An arginine on a helix of the target, a site-specific integrase from Thermoleophilia, meets the starting nanobody in several ways at once. It forms a salt bridge with a glutamate, lies against a leucine and takes part in a backbone hydrogen bond. All structures and binding effects described here are computed, and none is measured.

Target sequence: MRHTGEHRHGWRLRAMIVVLWRAGLRIHEALALAEHDLDPRCGSLLVRNGKGGKRRELGMDEWGWEQLRPWLTARPELPGGKLFCIIDGPTRGRPWSSAAVRRECRRLAAQAGVRRRFAPHQLRTRTRSS

Starting nanobody: EVQLVESGGGLVQPGGSLRLSCAASGFTFSRFIMAWFRQAPGKEREFVAESLSGRSPYYGASVVGRFTMSRDDSKNTVYLQMNSLRAEDTAVYYCAALLFRRGRPPTRYWGQGTLVTVSS

Structure prediction before any mutation:
């Protein structure tokens, strides 16, 4: 079923891309984020099970949080849990998969044509040990 | 106690305008993402708009360019100005307040809803 108002898939993908590139998370770290690992007001993310099983706190700039806000506003309408979750079907609310993330990222890159990213703009990433 | 009270719903002709209000009490208004959602009969609740103090509002694609969200922090109130209304805008409109905090599930509050009917 096609709905012009079903932009949640796009908001989810944008939020994932921003977390990967603007906050500098690996895919498995982003997928492990729970809703309670975020503090948009303070601008921080808690990353669980980083290298060596250690937790760390990261910051992200204002632009990054603006890109997440549509997804953050929509996310509570789905069953609680991981920040990135399945949106439709009988498994809605369950964790999104790394295979799905990689597939969506490849699809987006293919849609951008042959333009290549030679040097991404510097992303402000703050890393804190906890 | 936290309360969100919507008002301003009613019957309006296609092409008309309506302004919704949501008065909030019982929490520090500026810390919350304030949002409007709507639910038409038989459909899932749909995101309409959201605002965080000091930042630009964000809109759902079906309403961008026609609806404007604003807030008055001195009155703990958010508004939704709805212009160029269409029959498909008919729905119960809900105000929501959302707070994400470290170590806690997101806090969310809902208003009771206000009905908007767009019909000739």
């Amino acid at each position: 079923m096609r709905h012009t108002g079903e932009h949640r898939h796009g908001w989810r993908l944008r939020a994932m891309i921003v977390v990967l590139w603007r906050a500098g998370l690996r895919i498995h770290e982003a997928l492990a984020l729970a809703e309670h690992d975020l503090d948009p007001r303070c601008g921080s993310l808690l990353v669980r099970n980083g290298k060596g099983g250690k937790r760390r706190e990261l910051g992200m700039d204002e632009w990054g949080w603006e890109q997440l806000r549509p997804w953050l506003t929509a996310r509570p309408e789905l069953p609680g849990g991981k920040l990135f979750c399945i949106i439709d079907g009988p498994t809605r609310g369950r964790p999104w998969s790394s295979a799905a993330v990689r597939r969506e990222c490849r699809r987006l890159a293919a849609q951008a044509g042959v333009r290549r990213r030679f040097a991404p703009h510097q992303l402000r990433t703050r890393t804190r040990s906890s | 106690e936290v309360q969100l009270v919507e008002s301003g719903g009613g019957l309006v002709q296609p092409g008309g305008s309506l302004r919704l209000s949501c008065a909030a009490s019982g929490f520090t208004f500026s810390r919350f993402i304030m949002a409007w959602f709507r639910q038409a009969p038989g459909k899932e609740r749909e995101f309409v708009a959201e605002s965080l103090s000091g930042r630009s509002p964000y809109y759902g694609a079906s309403v961008v360019g026609r609806f404007t969200m604003s807030r008055d922090d001195s009155k703990n109130t958010v508004y939704l100005q709805m212009n160029s209304l269409r029959a498909e805008d008919t729905a119960v409109y809900y105000c929501a307040a959302l707070l994400f905090r470290r170590g806690r599930p997101p806090t969310r509050y809902w208003g009771q809803g206000t009905l908007v009917t767009v019909s000739s």

That arginine is the target's R69, and its partners lie in the binder's CDR2. The binder's framework covers target T73 and E77, while CDR3 reaches target P76 and the loop from E35 to P40.

## Round 1: I33Y

The I33Y variant is expected to bind far more weakly than the incumbent, the best design so far, which here is the starting nanobody. In CDR1, I33 only grazes target T73, and with tyrosine no reliable complex emerges. There may be too little room for an aromatic ring, and isoleucine stays.

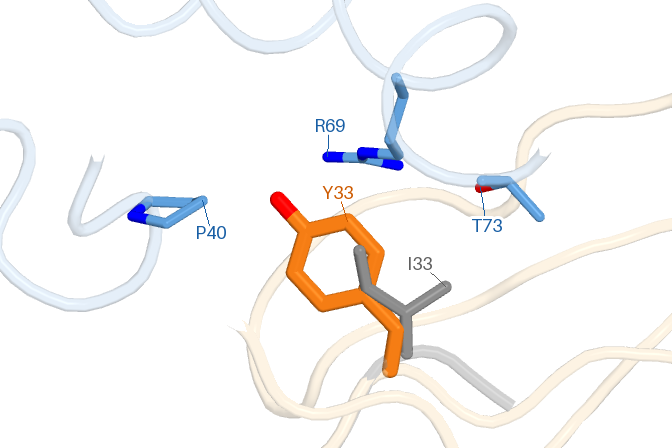
I33Y is shown with target P40, R69 and T73, with the old side chain gray, the new one orange and target residues blue. Here and below, any dashes link polar atoms that lie close in one sampled model; the description keeps to bonds found in a majority of the models.

## Round 2: R102H

R102H against the incumbent: far weaker predicted binding. From CDR3, R102 lies along target D37 and L46, hydrogen-bonds to S44 and the D37 backbone, and forms a salt bridge with E57. The histidine variant cannot be placed with confidence, perhaps because a short, polar ring fits this surface poorly. The edit is dropped.

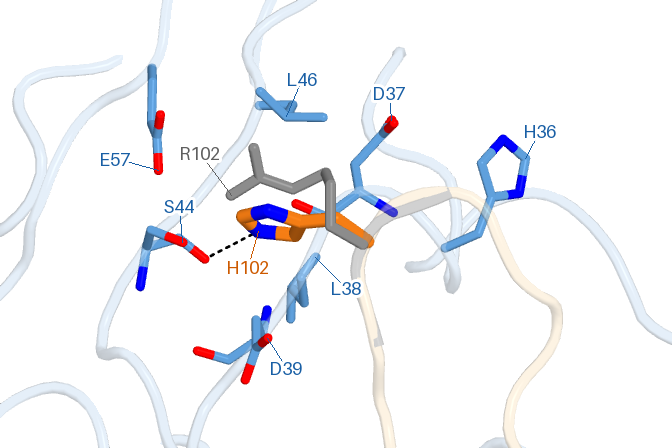
R102H is shown with target D37, S44, L46 and E57.

## Round 3: Y58L

Next to the incumbent, the Y58L variant is predicted to bind better. This CDR2 position gives up a hydrogen bond to target R14 and contact with P70, and settles against E66 and R69. Elsewhere, binder E50 gains a hydrogen bond to target T73, binder L52 reaches target R41, and binder R102 trades its hydrogen bond to target D37 for contact with L38. A smaller side chain may let CDR2 sit more comfortably on the helix. Y58L is carried forward.

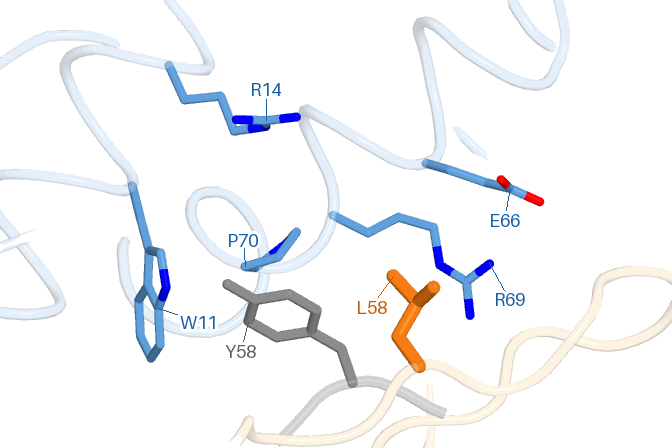
Y58L is shown with target R14, E66, R69 and P70.

## Round 4: G103L and R104Y

The variant with G103L and R104Y is expected to bind much more weakly than the incumbent. In CDR3, G103 makes a backbone-to-backbone hydrogen bond with target H36, which leucine loses. Binder position 104 merely brushes H36 as either residue. The bond may need a backbone shape that glycine adopts easily, but the two edits cannot be separated, and neither is kept.

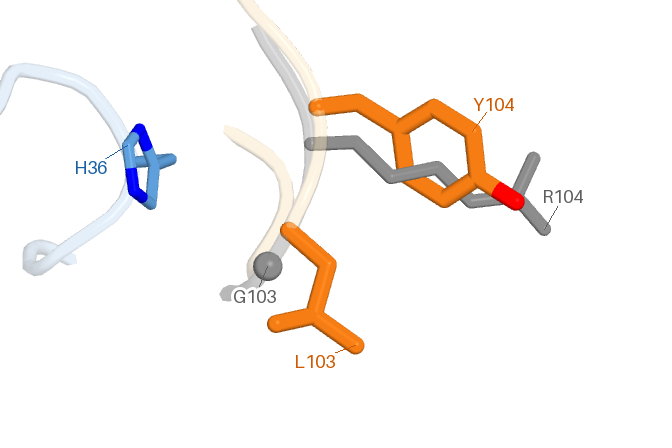
G103L and R104Y are shown with target H36.

## Round 5: R55G

R55G against the incumbent: weaker computed binding. In CDR2, R55 has only glancing contact with target R41, E62 and R69, and glycine has no lasting contact. Binder L52 loses target R41, and binder F100 and R102 lose target L38, although R102 regains its hydrogen bond to target D37. The arginine may help indirectly, by seating other residues, and it stays.

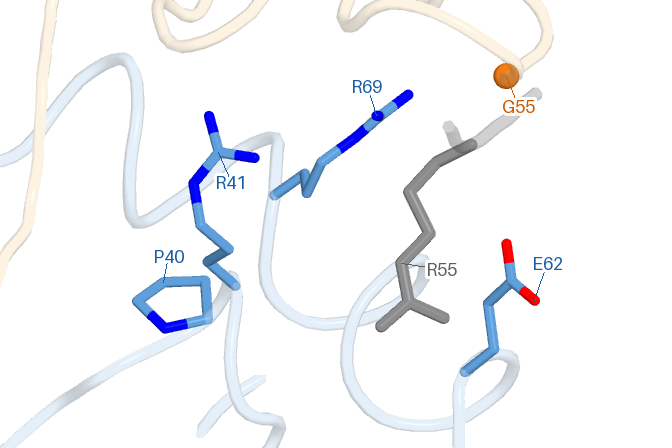
R55G is shown with target R41, E62 and R69.

## Round 6: L52I and P106M

Next to the incumbent, the variant with L52I and P106M is predicted to bind far worse. L52 in CDR2 rests on target R41, and P106 in CDR3 on target E35. After the edits, no dependable binding arrangement is found. Branching nearer the backbone or losing proline's rigidity could be responsible, and both edits are dropped.

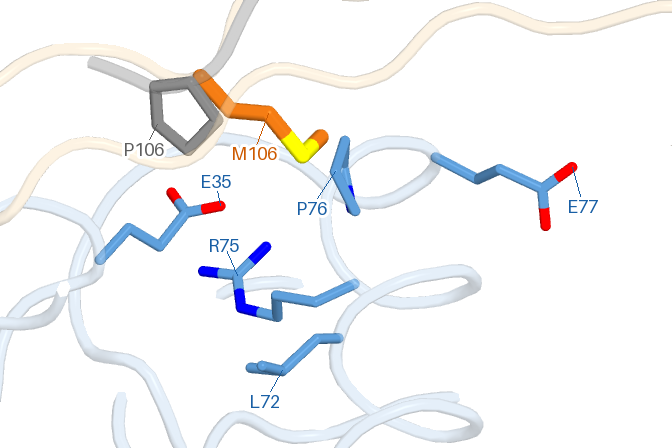
P106M, overlaid on the earlier design's pose, is shown with target E35, L72 and P76.

## Round 7: R102I

The R102I variant is expected to bind more strongly than the incumbent. Isoleucine surrenders the hydrogen bond to target S44 and the salt bridge with E57, yet keeps contact with D37, L38 and L46 and adds D39. Read alongside the histidine result, this suggests that aliphatic packing matters more here than charge. A salt bridge often returns little once its partners have shed their water. R102I joins the incumbent.

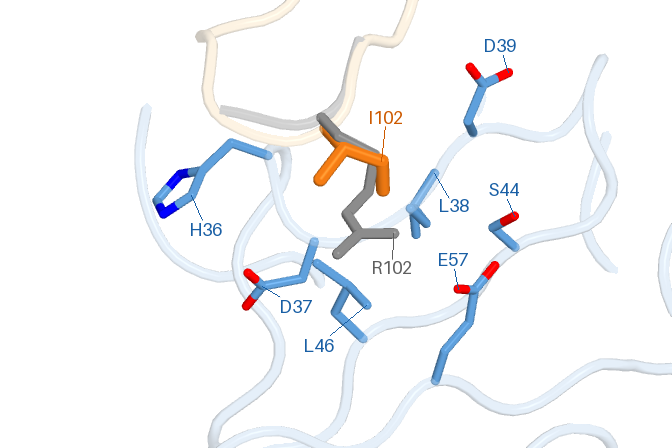
R102I is shown with target D37, L38, D39, S44, L46 and E57.

## Round 8: R31D and S56R

R31D with S56R against the incumbent: stronger predicted binding. In CDR1, D31 keeps the contact with target R41 while removing a positive charge from beside it. In CDR2, R56 preserves the backbone hydrogen bond to target R69 and adds packing and a salt bridge with E66. Both changes suit the local charge, but neither can be credited alone. Both are carried forward.

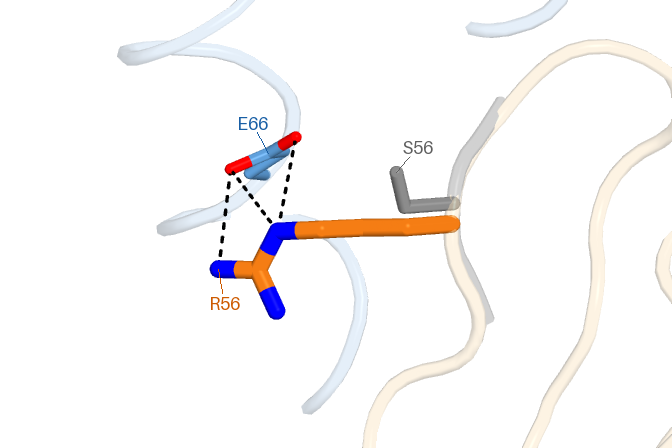
S56R is shown with target E66.

## Round 9: I33P and P106Y

Next to the incumbent, the variant with I33P and P106Y is modelled as binding far worse. Binder I33 lightly touches target P40 and T73, and binder P106 lies against target E35, whereas the variant has no trustworthy placement. Adding one proline and removing another could disturb either loop, though the contacts do not say which. Neither edit is kept.

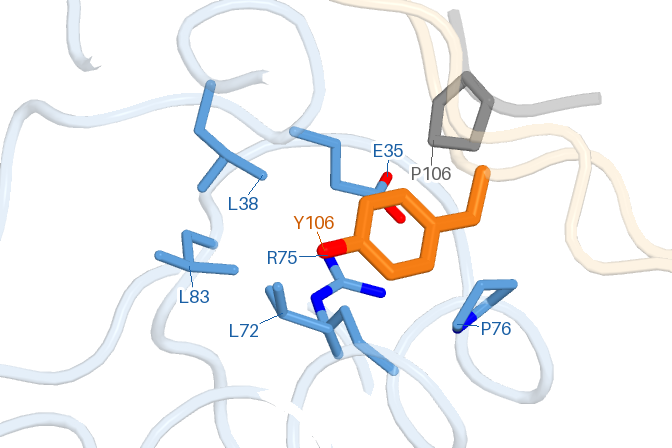
P106Y, overlaid on the earlier design's pose, is shown with target E35, L38, L72 and P76.

## Round 10: S30R

The S30R variant is expected to bind on par with the incumbent. Neither serine nor arginine at this CDR1 position touches the target consistently, so the added charge apparently finds no partner. Serine stays.

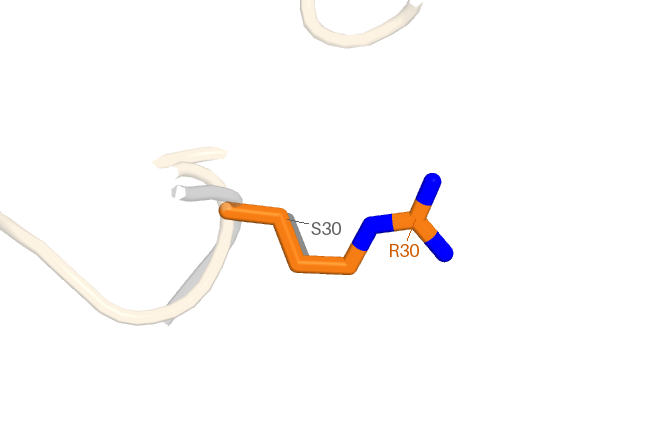
S30R is shown with no target residue near enough to draw.

## Round 11: P106G and R108M

P106G with R108M against the incumbent: much weaker modelled binding. Both CDR3 positions let go of the target. Position 106 loses target E35, and position 108 loses target P76 and E77, including a hydrogen bond to the P76 backbone. The binder shifts, costing F37 its packing and E50 its hydrogen bond at target T73, and parting binder L52 from target R69. This end of CDR3 may brace the wider interface. Both edits are dropped.

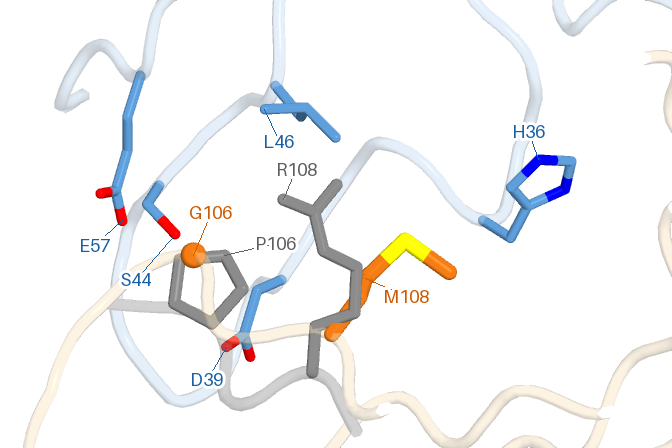
R108M and P106G, with the old binder overlaid on the new pose, are shown with target H36, D39, S44, L46 and E57.

## Round 12: R101H and G103M

Next to the incumbent, the variant with R101H and G103M is predicted to bind far worse. In CDR3, R101 only skims target H36, L38 and D39, while G103 supplies the backbone hydrogen bond to H36. No convincing complex is obtained after the edits. Suspicion again falls on losing glycine, but again a second edit clouds the cause. The incumbent stands.

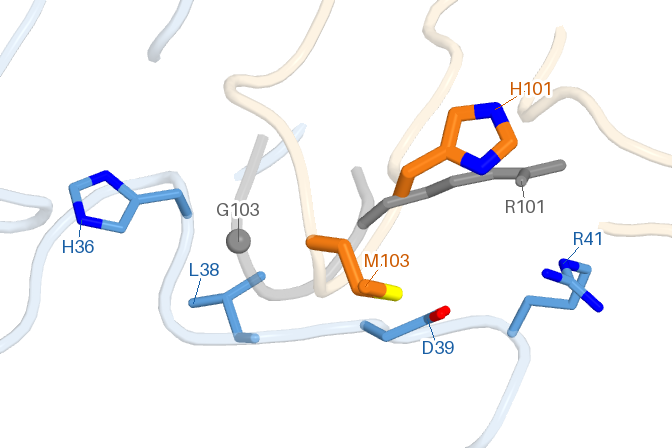
R101H and G103M, overlaid on the earlier design's pose, are shown with target H36, L38, D39 and R41.

## Round 13: L58Q

The L58Q variant is expected to bind more strongly than the incumbent. Glutamine keeps leucine's contacts with target E66 and P70 but leaves R69. Binder A35 now meets target T73, and binder F47 meets target P70. On the other hand, binder E50 loses its hydrogen bond to T73, and binder R55 nears the like charge of target R69. A slim polar chain may suit this charged surface, but such mixed changes do not clearly explain the gain. L58Q is carried forward.

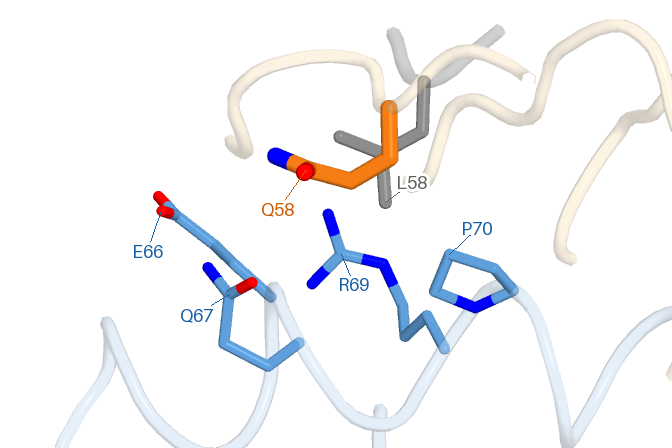
L58Q is shown with target E66, Q67, R69 and P70.

## Round 14: R108K

R108K against the incumbent: about equivalent in predicted binding. Lysine rests on target P76 as arginine does, adding a hydrogen bond to its backbone and a salt bridge with target E77, while binder A35 loses target T73. The new polar contacts bring no clear net benefit, and arginine stays.

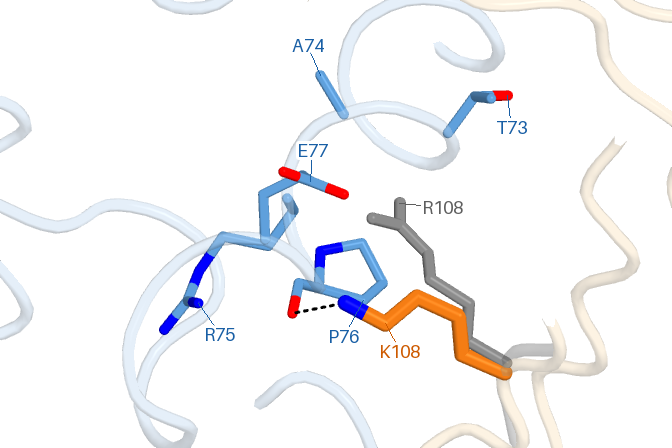
R108K is shown with target T73, P76 and E77.

## Round 15: R108F

Next to the incumbent, the R108F variant is computed to bind far worse. Arginine lies against target P76, whereas phenylalanine leaves the binder without a credible placement. Since lysine is tolerated, a flexible, positive side chain seems to suit this spot near target E77. The edit is dropped.

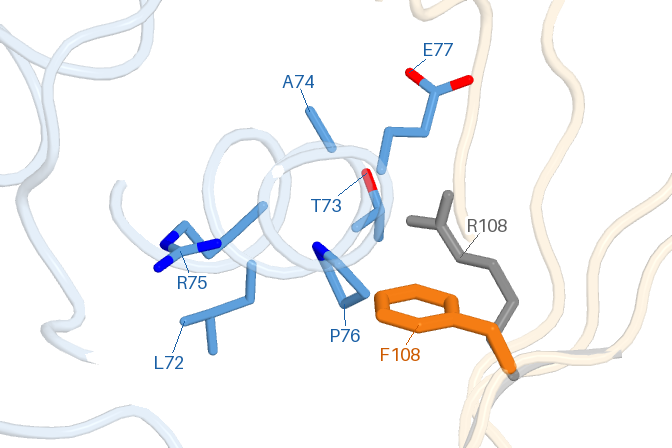
R108F, overlaid on the earlier design's pose, is shown with target T73, P76 and E77.

## Round 16: R55Y

The R55Y variant is expected to bind far more weakly than the incumbent. Binder R55 now hydrogen-bonds to the backbone of target R41 and lies against R69 despite their like charges. With tyrosine, the complex cannot be modelled reliably. Glycine also falls short here, so arginine's long, flexible reach may be what counts. R55 stays.

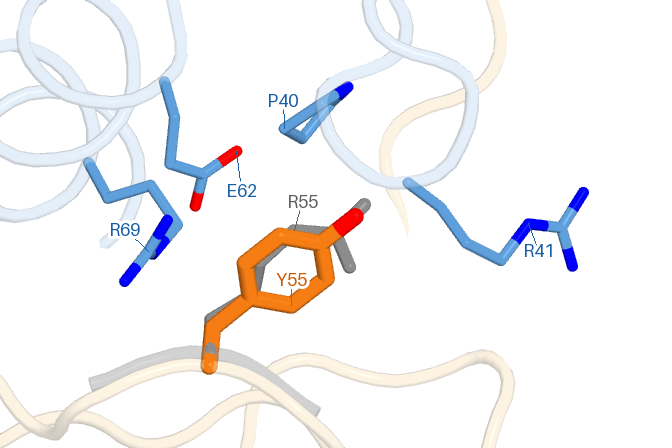
R55Y, overlaid on the earlier design's pose, is shown with target P40, R41, E62 and R69.

## The resulting design

The best design carries R31D, S56R, Y58Q (by way of leucine) and R102I. It is predicted to bind far better than the starting nanobody, and its interface is modelled with confidence.

Final sequence: EVQLVESGGGLVQPGGSLRLSCAASGFTFSDFIMAWFRQAPGKEREFVAESLSGRRPQYGASVVGRFTMSRDDSKNTVYLQMNSLRAEDTAVYYCAALLFRIGRPPTRYWGQGTLVTVSS

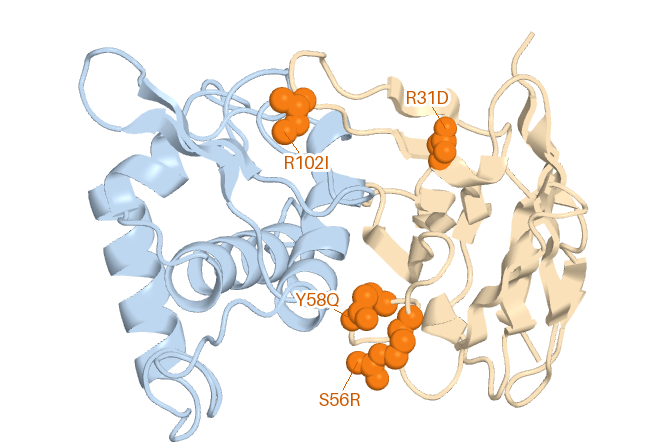
The whole final complex is shown with the target pale blue, the binder pale orange and the side chains that differ from the start as orange spheres.

## What the target wants

The predictions favor a binder that covers the target's helix from E66 to T73 while gripping the loop from E35 to R41. Binder F37, F47, E50 and L98 surround target T73, binder F100 spans target L38, P40, L72 and P76, and binder E44, R45 and E50 pair with target R8, E77 and R69 respectively. None of these positions is tested by an edit.

Among the edited binder positions, the predictions favor aliphatic isoleucine at 102, glutamine over leucine over tyrosine at 58, arginine at 55, and arginine or lysine at 108. They also favor, as a pair, an acid at 31 facing target R41 and an arginine at 56 facing target E66. They argue against the aromatic rings tried at binder positions 33, 55, 102 and 108. They likewise favor leaving binder L52, G103 and P106 in place, though that evidence comes only from paired edits.